Researcher: The surface this nanobody covers, on a DUF2325 domain-containing protein from Fusobacteriaceae, is a patch of strand and helix side chains bordered by loops.

The target sequence is: MIAIIGGIKGIEREYKNLMDEYNLRCRIYNKTCPSFQKKIKNCEACILFTNTVSHKLSLSCTKICKKNNIKLIRVHSSSLNKLKESLCEICKGCS

The starting nanobody is: EVQLVESGGGVVQPGGSLRLSCVASRITGRIFAMAWYRQTPGNQRDWLATITSGGGTNYADSVKGRFTVSRDNAKNTVYLQMNSLRPEDTALYYCRDTLDGYWGQGTLVTVSS

Predicted structure:
Amino acid sequence: MIAIIGGIKGIEREYKNLMDEYNLRCRIYNKTCPSFQKKIKNCEACILFTNTVSHKLSLSCTKICKKNNIKLIRVHSSSLNKLKESLCEICKGCS
Amino acid sequence: EVQLVESGGGVVQPGGSLRLSCVASRITGRIFAMAWYRQTPGNQRDWLATITSGGGTNYADSVKGRFTVSRDNAKNTVYLQMNSLRPEDTALYYCRDTLDGYWGQGTLVTVSS
């Protein structure tokens, strides 16, 4: 499971559909929630959309990933195209 | 920190098969995506195949249909099944965690009569 932190509200399904093209299951977190650390501490990686997250959420995510040796991928735009570019770099297989 | 160990290389005749293994160790994490590359002397490393943690695969056209990448998540191991090997497949083969960018030492595959 991949944690997606932030992003454009209302396009969560489109993010999930893009991740599904790589057989990657994800959950999207827009806000700090009860047990946030517990929910993401065992994820395989975190994708942090730095332009759409609160500073508090960004710091919380960064701390949790560092403590648990979770790979943190910082993406400076929340567009579907930018996520696709990042996945293409990581997974190869862009059309 | 990821430590990668490739194995399974050897000498094989044209038309033969080999299965390479790549064992990745990490203190607490899982491998997000693993890729296989190969390199001949004096050339750049060529991408061959990638597999994601969920089993999504992509192949370079040069090996599509002959090579199959697979993984065992419980063992943190990725495999490359190489069939119908040709002399042109002779190379040093590497696995790589696509996020960390570290290279292992590789395993040598030689295809010759």
């Amino acid at each position: 499971m991949i944690a997606i932190i932030g992003g454009i509200k209302g396009i969560e399904r489109e993010y999930k559909n893009l991740m599904d093209e790589y057989n990657l299951r994800c959950r999207i977190y827009n806000k700090t929630c009860p047990s946030f650390q517990k929910k993401i501490k065992n994820c395989e990686a975190c994708i942090l959309f730095t332009n759409t997250v609160s500073h508090k959420l960004s710091l919380s995510c960064t701390k949790i990933c560092k403590k648990n040796n979770i790979k943190l991928i910082r993406v400076h735009s929340s567009s579907l195209n930018k996520l696709k570019e990042s996945l293409c770099e990581i997974c190869k297989g862009c059309s | 920190e990821v430590q990668l160990v490739e194995s399974g290389g050897g000498v094989v005749q044209p038309g033969g098969s080999l299965r390479l293994s790549c064992v990745a160790s990490r203190i607490t994490g899982r491998i997000f995506a693993m890729a296989w590359y190969r390199q001949t002397p004096g050339n750049q490393r060529d991408w061959l195949a990638t597999i994601t943690s969920g089993g999504g695969t992509n192949y370079a056209d040069s090996v599509k249909g002959r090579f199959t990448v697979s993984r065992d998540n419980a063992k943190n191991t990725v495999y490359l099944q190489m069939n119908s090997l040709r002399p042109e497949d002779t190379a040093l083969y590497y696995c790589r965690d696509t996020l960390d960018g570290y290279w292992g030492q590789g395993t040598l595959v030689t295809v010759s009569s």

What holds them together?

Modeller: All structures and binding effects here are computed predictions, not experimental measurements. Numbering is sequential along each chain, not an antibody scheme. The binder's CDR1 and CDR3 cover a hydrophobic patch around target Ile90, flanked by charged Glu44 and Lys71, while CDR2 hydrogen-bonds to exposed backbone.

Researcher: Take N58G with D97L. Binder Asn58 in CDR2 hydrogen-bonds to target Lys92's backbone and touches Gly93, while Asp97 in CDR3 forms a salt bridge with Lys71.

Modeller: The variant comes out far behind the start in the prediction, with no reliable pose. Both edits remove polar partners, so neither can be blamed alone.

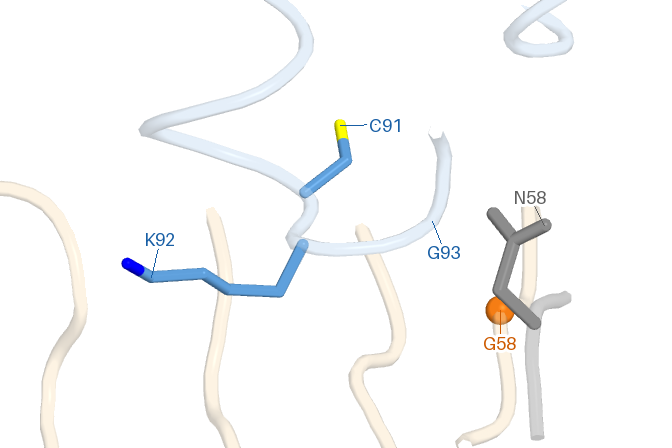
N58G near target Cys91, Lys92 and Gly93, with the old side chain gray, the new orange and target residues blue. Only one of the repeated predictions is pictured each time, with dashes for its possible hydrogen bonds; some don't hold up in repeat predictions, and the text doesn't count them.

Researcher: What about F32R with N58D? Phe32 in CDR1 rests on target Ile2, Leu24, Ala45, Ile90 and Cys91, and Asn58 lies against Lys92 and Gly93.

Modeller: Together they are predicted to impair binding severely, and the placement becomes uncertain. Burying arginine among hydrophobic residues is probably costly, though Asp58 may contribute.

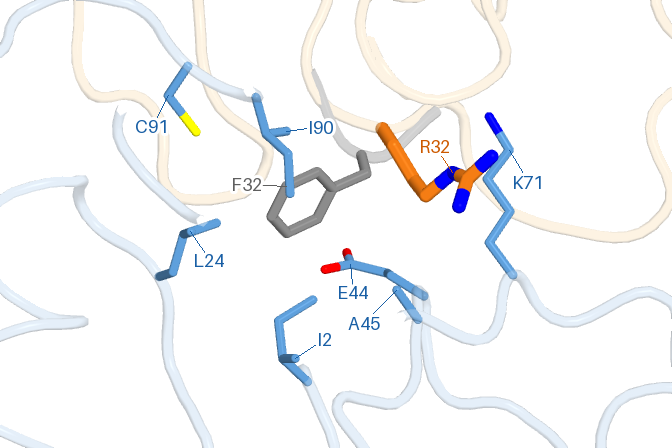
F32R, overlaid on the earlier pose, near target Leu24, Ala45 and Ile90.

Researcher: And F32A with T50S? Phe32 fills that patch, and Thr50 in CDR2 touches target Cys91 and hydrogen-bonds to its backbone.

Modeller: This is a much poorer predicted binder, lacking a dependable pose. Serine keeps the hydroxyl, but both edits strip away nonpolar surface.

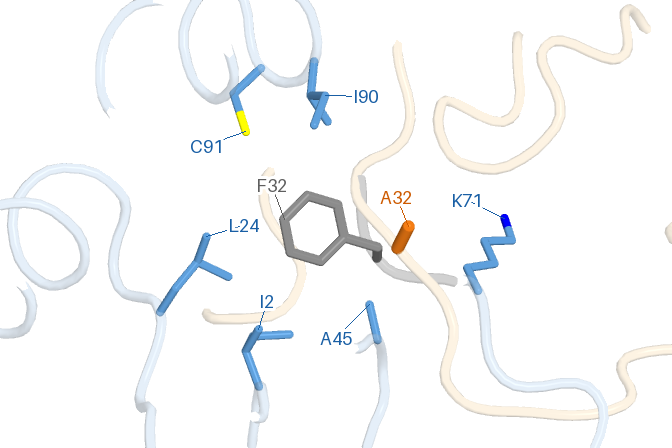
F32A, overlaid on the earlier pose, near target Ile2, Leu24 and Ile90.

Researcher: How does D100Y fare? Asp100 in CDR3 forms a salt bridge with target Lys71.

Modeller: It is predicted to diminish binding sharply, and no convincing complex emerges. Tyrosine cannot balance the lysine's charge, which suggests the salt bridge matters.

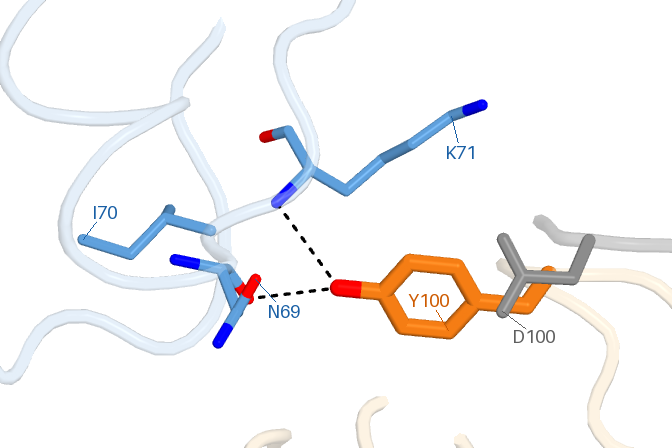
D100Y near target Asn69, Ile70 and Lys71.

Researcher: Consider S53V. Ser53 in CDR2 hydrogen-bonds to target Glu44.

Modeller: It comes out ahead in the prediction and becomes the running best. Val53 leans against Glu44, and binder Gly29 gains a backbone hydrogen bond to Asn69. Binder Arg30 stops packing against Glu44, and Phe32 leaves Ile2 and Leu24. Nonpolar contact may be worth more here than a hydrogen bond that water can replace.

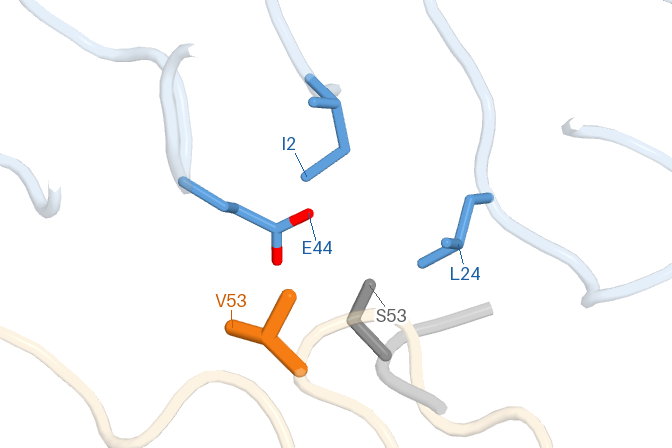
S53V near target Ile2, Leu24 and Glu44.

Researcher: With Val53 kept, what of F32I and G54V? Phe32 now meets target Ala45, Ile73 and Ile90, and Gly54 in CDR2 grazes Leu24 and Glu44.

Modeller: The variant falls far behind the running best in the prediction, without a trustworthy pose. Isoleucine may fit the patch poorly, or valine may strain the loop.

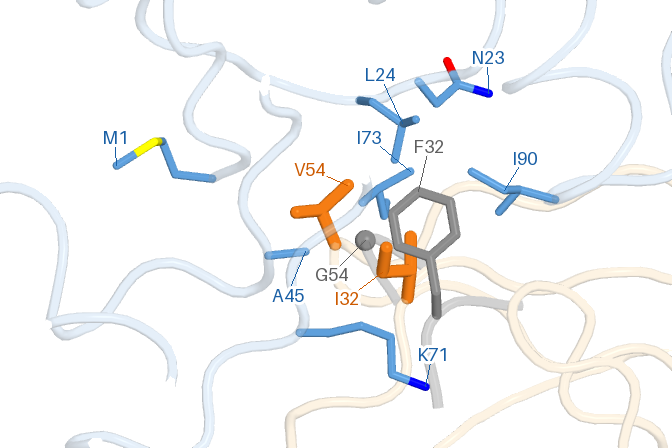
F32I and G54V near target Asn23, Leu24, Ala45, Ile73 and Ile90.

Researcher: And F32A alone, replacing the ring that contacts target Ala45, Ile73 and Ile90?

Modeller: That is predicted to impair binding greatly, leaving the pose unresolved. This isolates position 32, where a methyl group presumably leaves the patch unfilled.

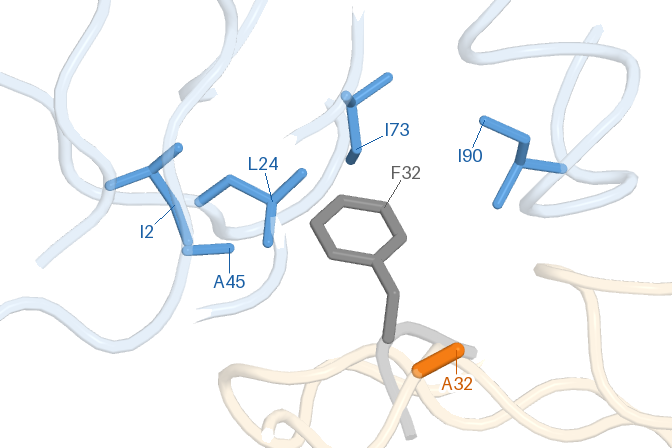
F32A, overlaid on the earlier pose, near target Ala45, Ile73 and Ile90.

Researcher: What about A33V with N58V? Ala33 in CDR1 just brushes target Ile90, and Asn58 now rests on Gly93.

Modeller: The pair is predicted to boost binding, and both edits join the running best. Val33 contacts Ile90 and Cys91, and Val58 contacts Tyr22 and Gly93. On the binder, Phe32 regains Leu24, framework Trp47 reaches Gly93 and Thr52 hydrogen-bonds to Tyr22's backbone, though Gly29 loses its bond. Broader hydrophobic contact is the likely reason, but the credit cannot be divided.

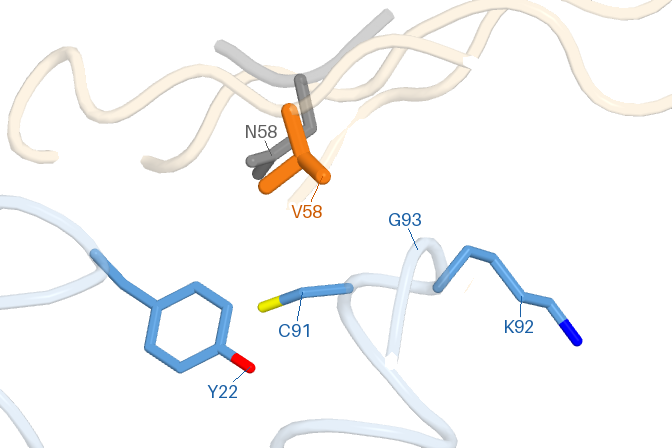
N58V near target Tyr22, Cys91, Lys92 and Gly93.

Researcher: Take G55V with L99D. Gly55 in CDR2 skims target Asn23, and Leu99 in CDR3 lies against Lys71, Ile73 and Ile90.

Modeller: Predicted binding is greatly diminished, with no credible pose. A carboxylate beside isoleucines looks unfavorable, but valine could also distort CDR2.

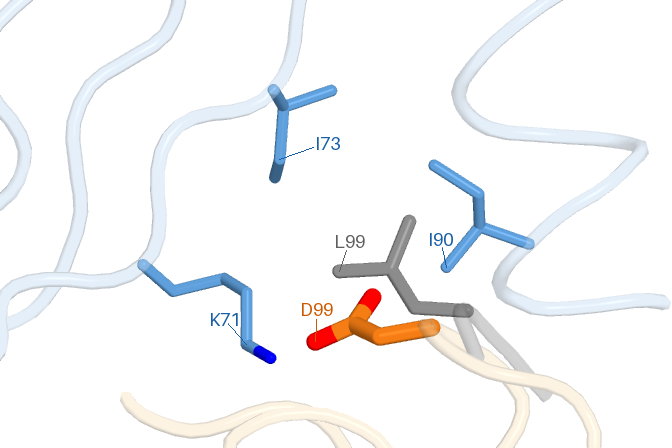
L99D, overlaid on the earlier pose, near target Lys71, Ile73 and Ile90.

Researcher: And T28V with F32Y? Thr28 in CDR1 touches target Asn69, while Phe32 covers Leu24, Ala45, Ile73 and Ile90.

Modeller: The result is a far poorer predicted binder whose position is uncertain. Tyrosine may bury an unpaired hydroxyl, although removing threonine's could matter too.

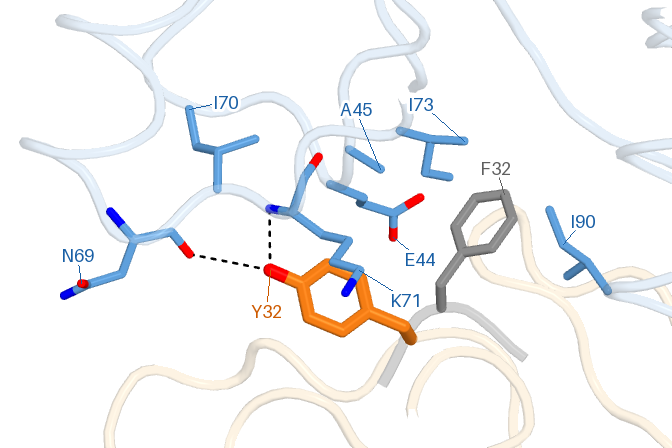
F32Y near target Ala45, Ile73 and Ile90.

Researcher: What does G56D do? Gly56 in CDR2 lightly touches target Tyr22 and Asn23.

Modeller: It comes out well behind in the prediction, with no settled pose. The loop may need glycine's flexibility, or nearby target Asp20 and Glu21 may repel the charge.

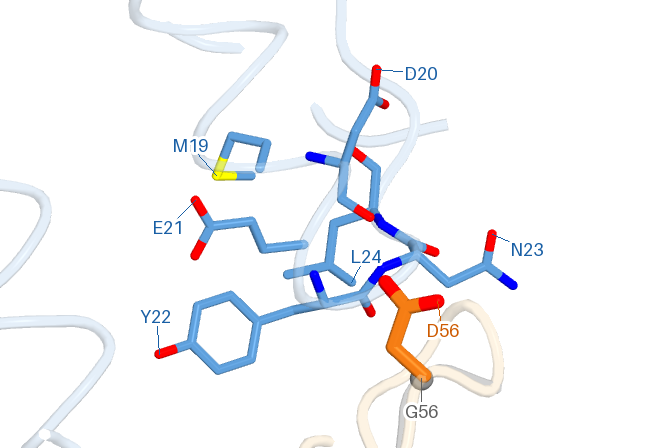
G56D, overlaid on the earlier pose, near target Asp20, Glu21, Tyr22 and Asn23.

Researcher: Consider T52I with V58N. Thr52 in CDR2 hydrogen-bonds to target Tyr22's backbone and touches Leu24, and Val58 contacts Tyr22 and Gly93.

Modeller: These are predicted to impair binding heavily. Ile52 meets Leu24 and Cys91 but loses the hydrogen bond, and Asn58 only grazes Cys91 and Lys92. Binder Phe32 loses Leu24, Val33 loses Cys91, and Gly54 loses its backbone bond to Asn23. Either edit could be loosening CDR2.

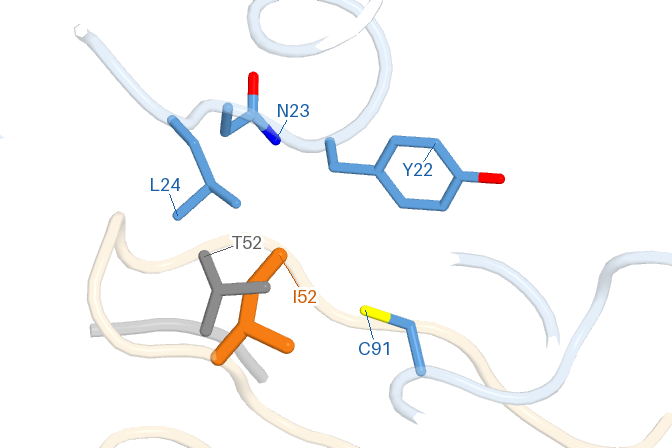
T52I near target Tyr22, Asn23, Leu24 and Cys91.

Researcher: How about G55H, where the glycine skims target Asn23?

Modeller: It is a better predicted binder and becomes the running best. His55 also just skims Asn23, so its own contacts do not explain the gain. Elsewhere, binder Gly29 regains its bond to Asn69 and Arg96 moves clear of the similarly charged Lys92, while Val58 loses Gly93 and Leu99 loses Lys71. A small repositioning may be responsible.

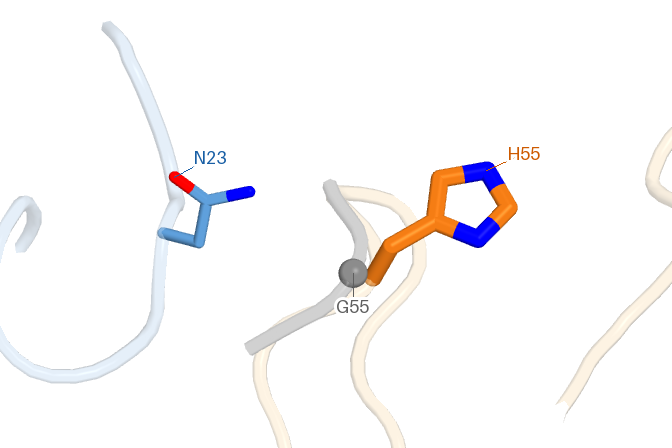
G55H beside target Asn23.

Researcher: What of L99Y? Leu99 now rests on target Ile73.

Modeller: The prediction puts it far behind. Tyr99 reaches Lys71, Ile73 and Ile90 and hydrogen-bonds to Arg74's backbone, so the contacts do not explain the loss. The site may prefer a compact, nonpolar side chain.

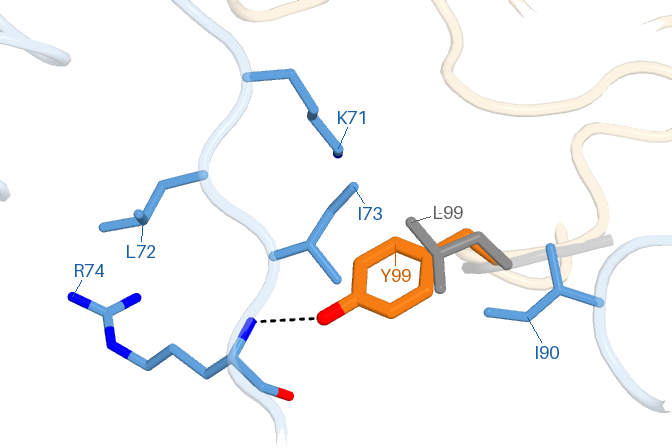
L99Y near target Lys71, Ile73, Arg74 and Ile90.

Researcher: And H55I, with the histidine lightly touching target Asn23?

Modeller: It is predicted to diminish binding steeply, and the pose becomes unreliable. Isoleucine branches next to the backbone, as valine does, which may strain a loop that accepts glycine and histidine.

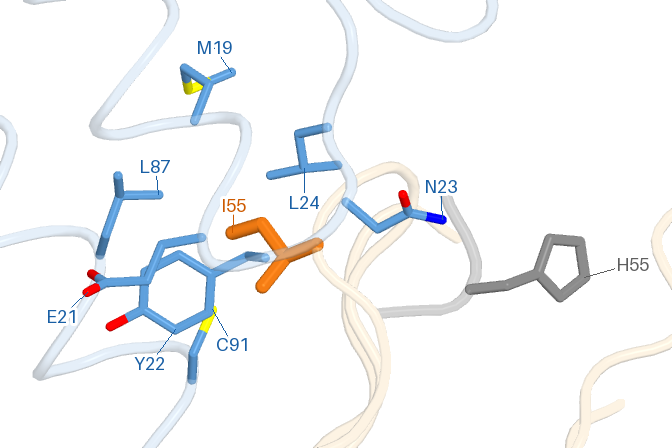
H55I, overlaid on the earlier pose, near target Tyr22, Asn23 and Leu24.

Researcher: Take F32M with T50I. Phe32 covers target Leu24, Ala45, Ile73 and Ile90, and Thr50 hydrogen-bonds to Cys91's backbone.

Modeller: The variant is a much poorer predicted binder. Met32 touches Ile2 instead, and Ile50 contacts Cys91 without the hydrogen bond. Binder Leu99 regains Lys71 and Ile90, but Gly29 loses Asn69. Losing the ring, the hydroxyl or both could account for it.

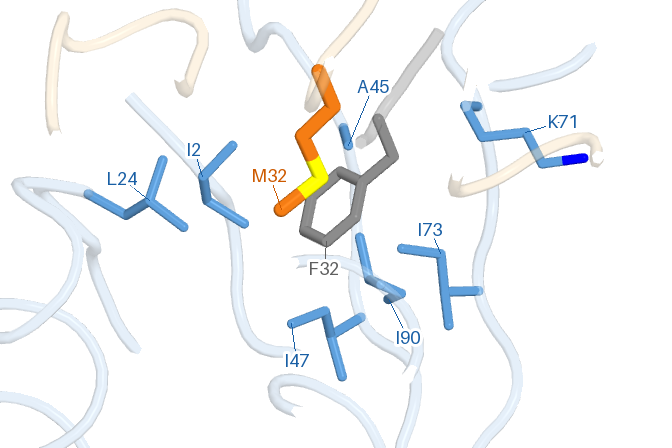
F32M near target Ile2, Leu24, Ala45, Ile73 and Ile90.

Researcher: Which design is best overall?

Modeller: The one carrying A33V, S53V, G55H and N58V. It comes out far ahead of the start in the prediction, with a confidently modelled interface.

Its sequence is: EVQLVESGGGVVQPGGSLRLSCVASRITGRIFVMAWYRQTPGNQRDWLATITVGHGTVYADSVKGRFTVSRDNAKNTVYLQMNSLRPEDTALYYCRDTLDGYWGQGTLVTVSS

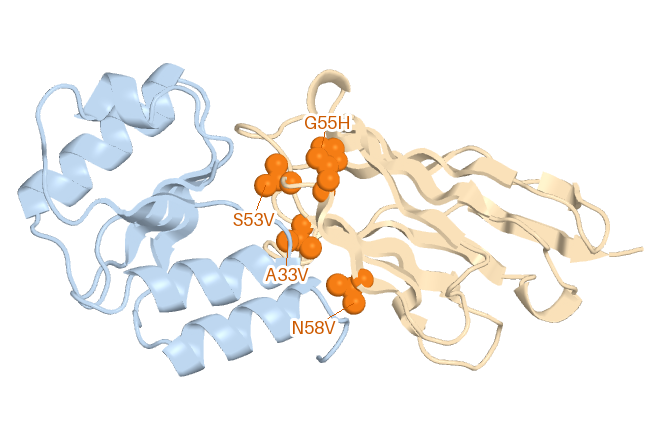
The final complex, with the target pale blue, the binder pale orange and side chains that differ from the start as orange spheres.

Researcher: What does this target want from a binder?

Modeller: The predictions favor a hydrophobic center, with binder Phe32 over target Leu24, Ala45, Ile73 and Ile90, Val33 against Ile90 and Cys91, and Leu99 on Ile73. Around it, they favor valines at 53 and 58, against Glu44 and Tyr22, and histidine at 55. Binder Thr50, Thr52 and Thr98 hydrogen-bond to the backbone of Cys91, Tyr22 and Ile90, respectively, while Asp100 pairs with Lys71 and Arg30 with Glu44.

They disfavor shrinking Phe32, tyrosine at 99 or 100, isoleucine at 55 and aspartate at 56. Other replacements for Phe32, Thr50 or Thr52 also look risky, although that evidence comes only from paired edits.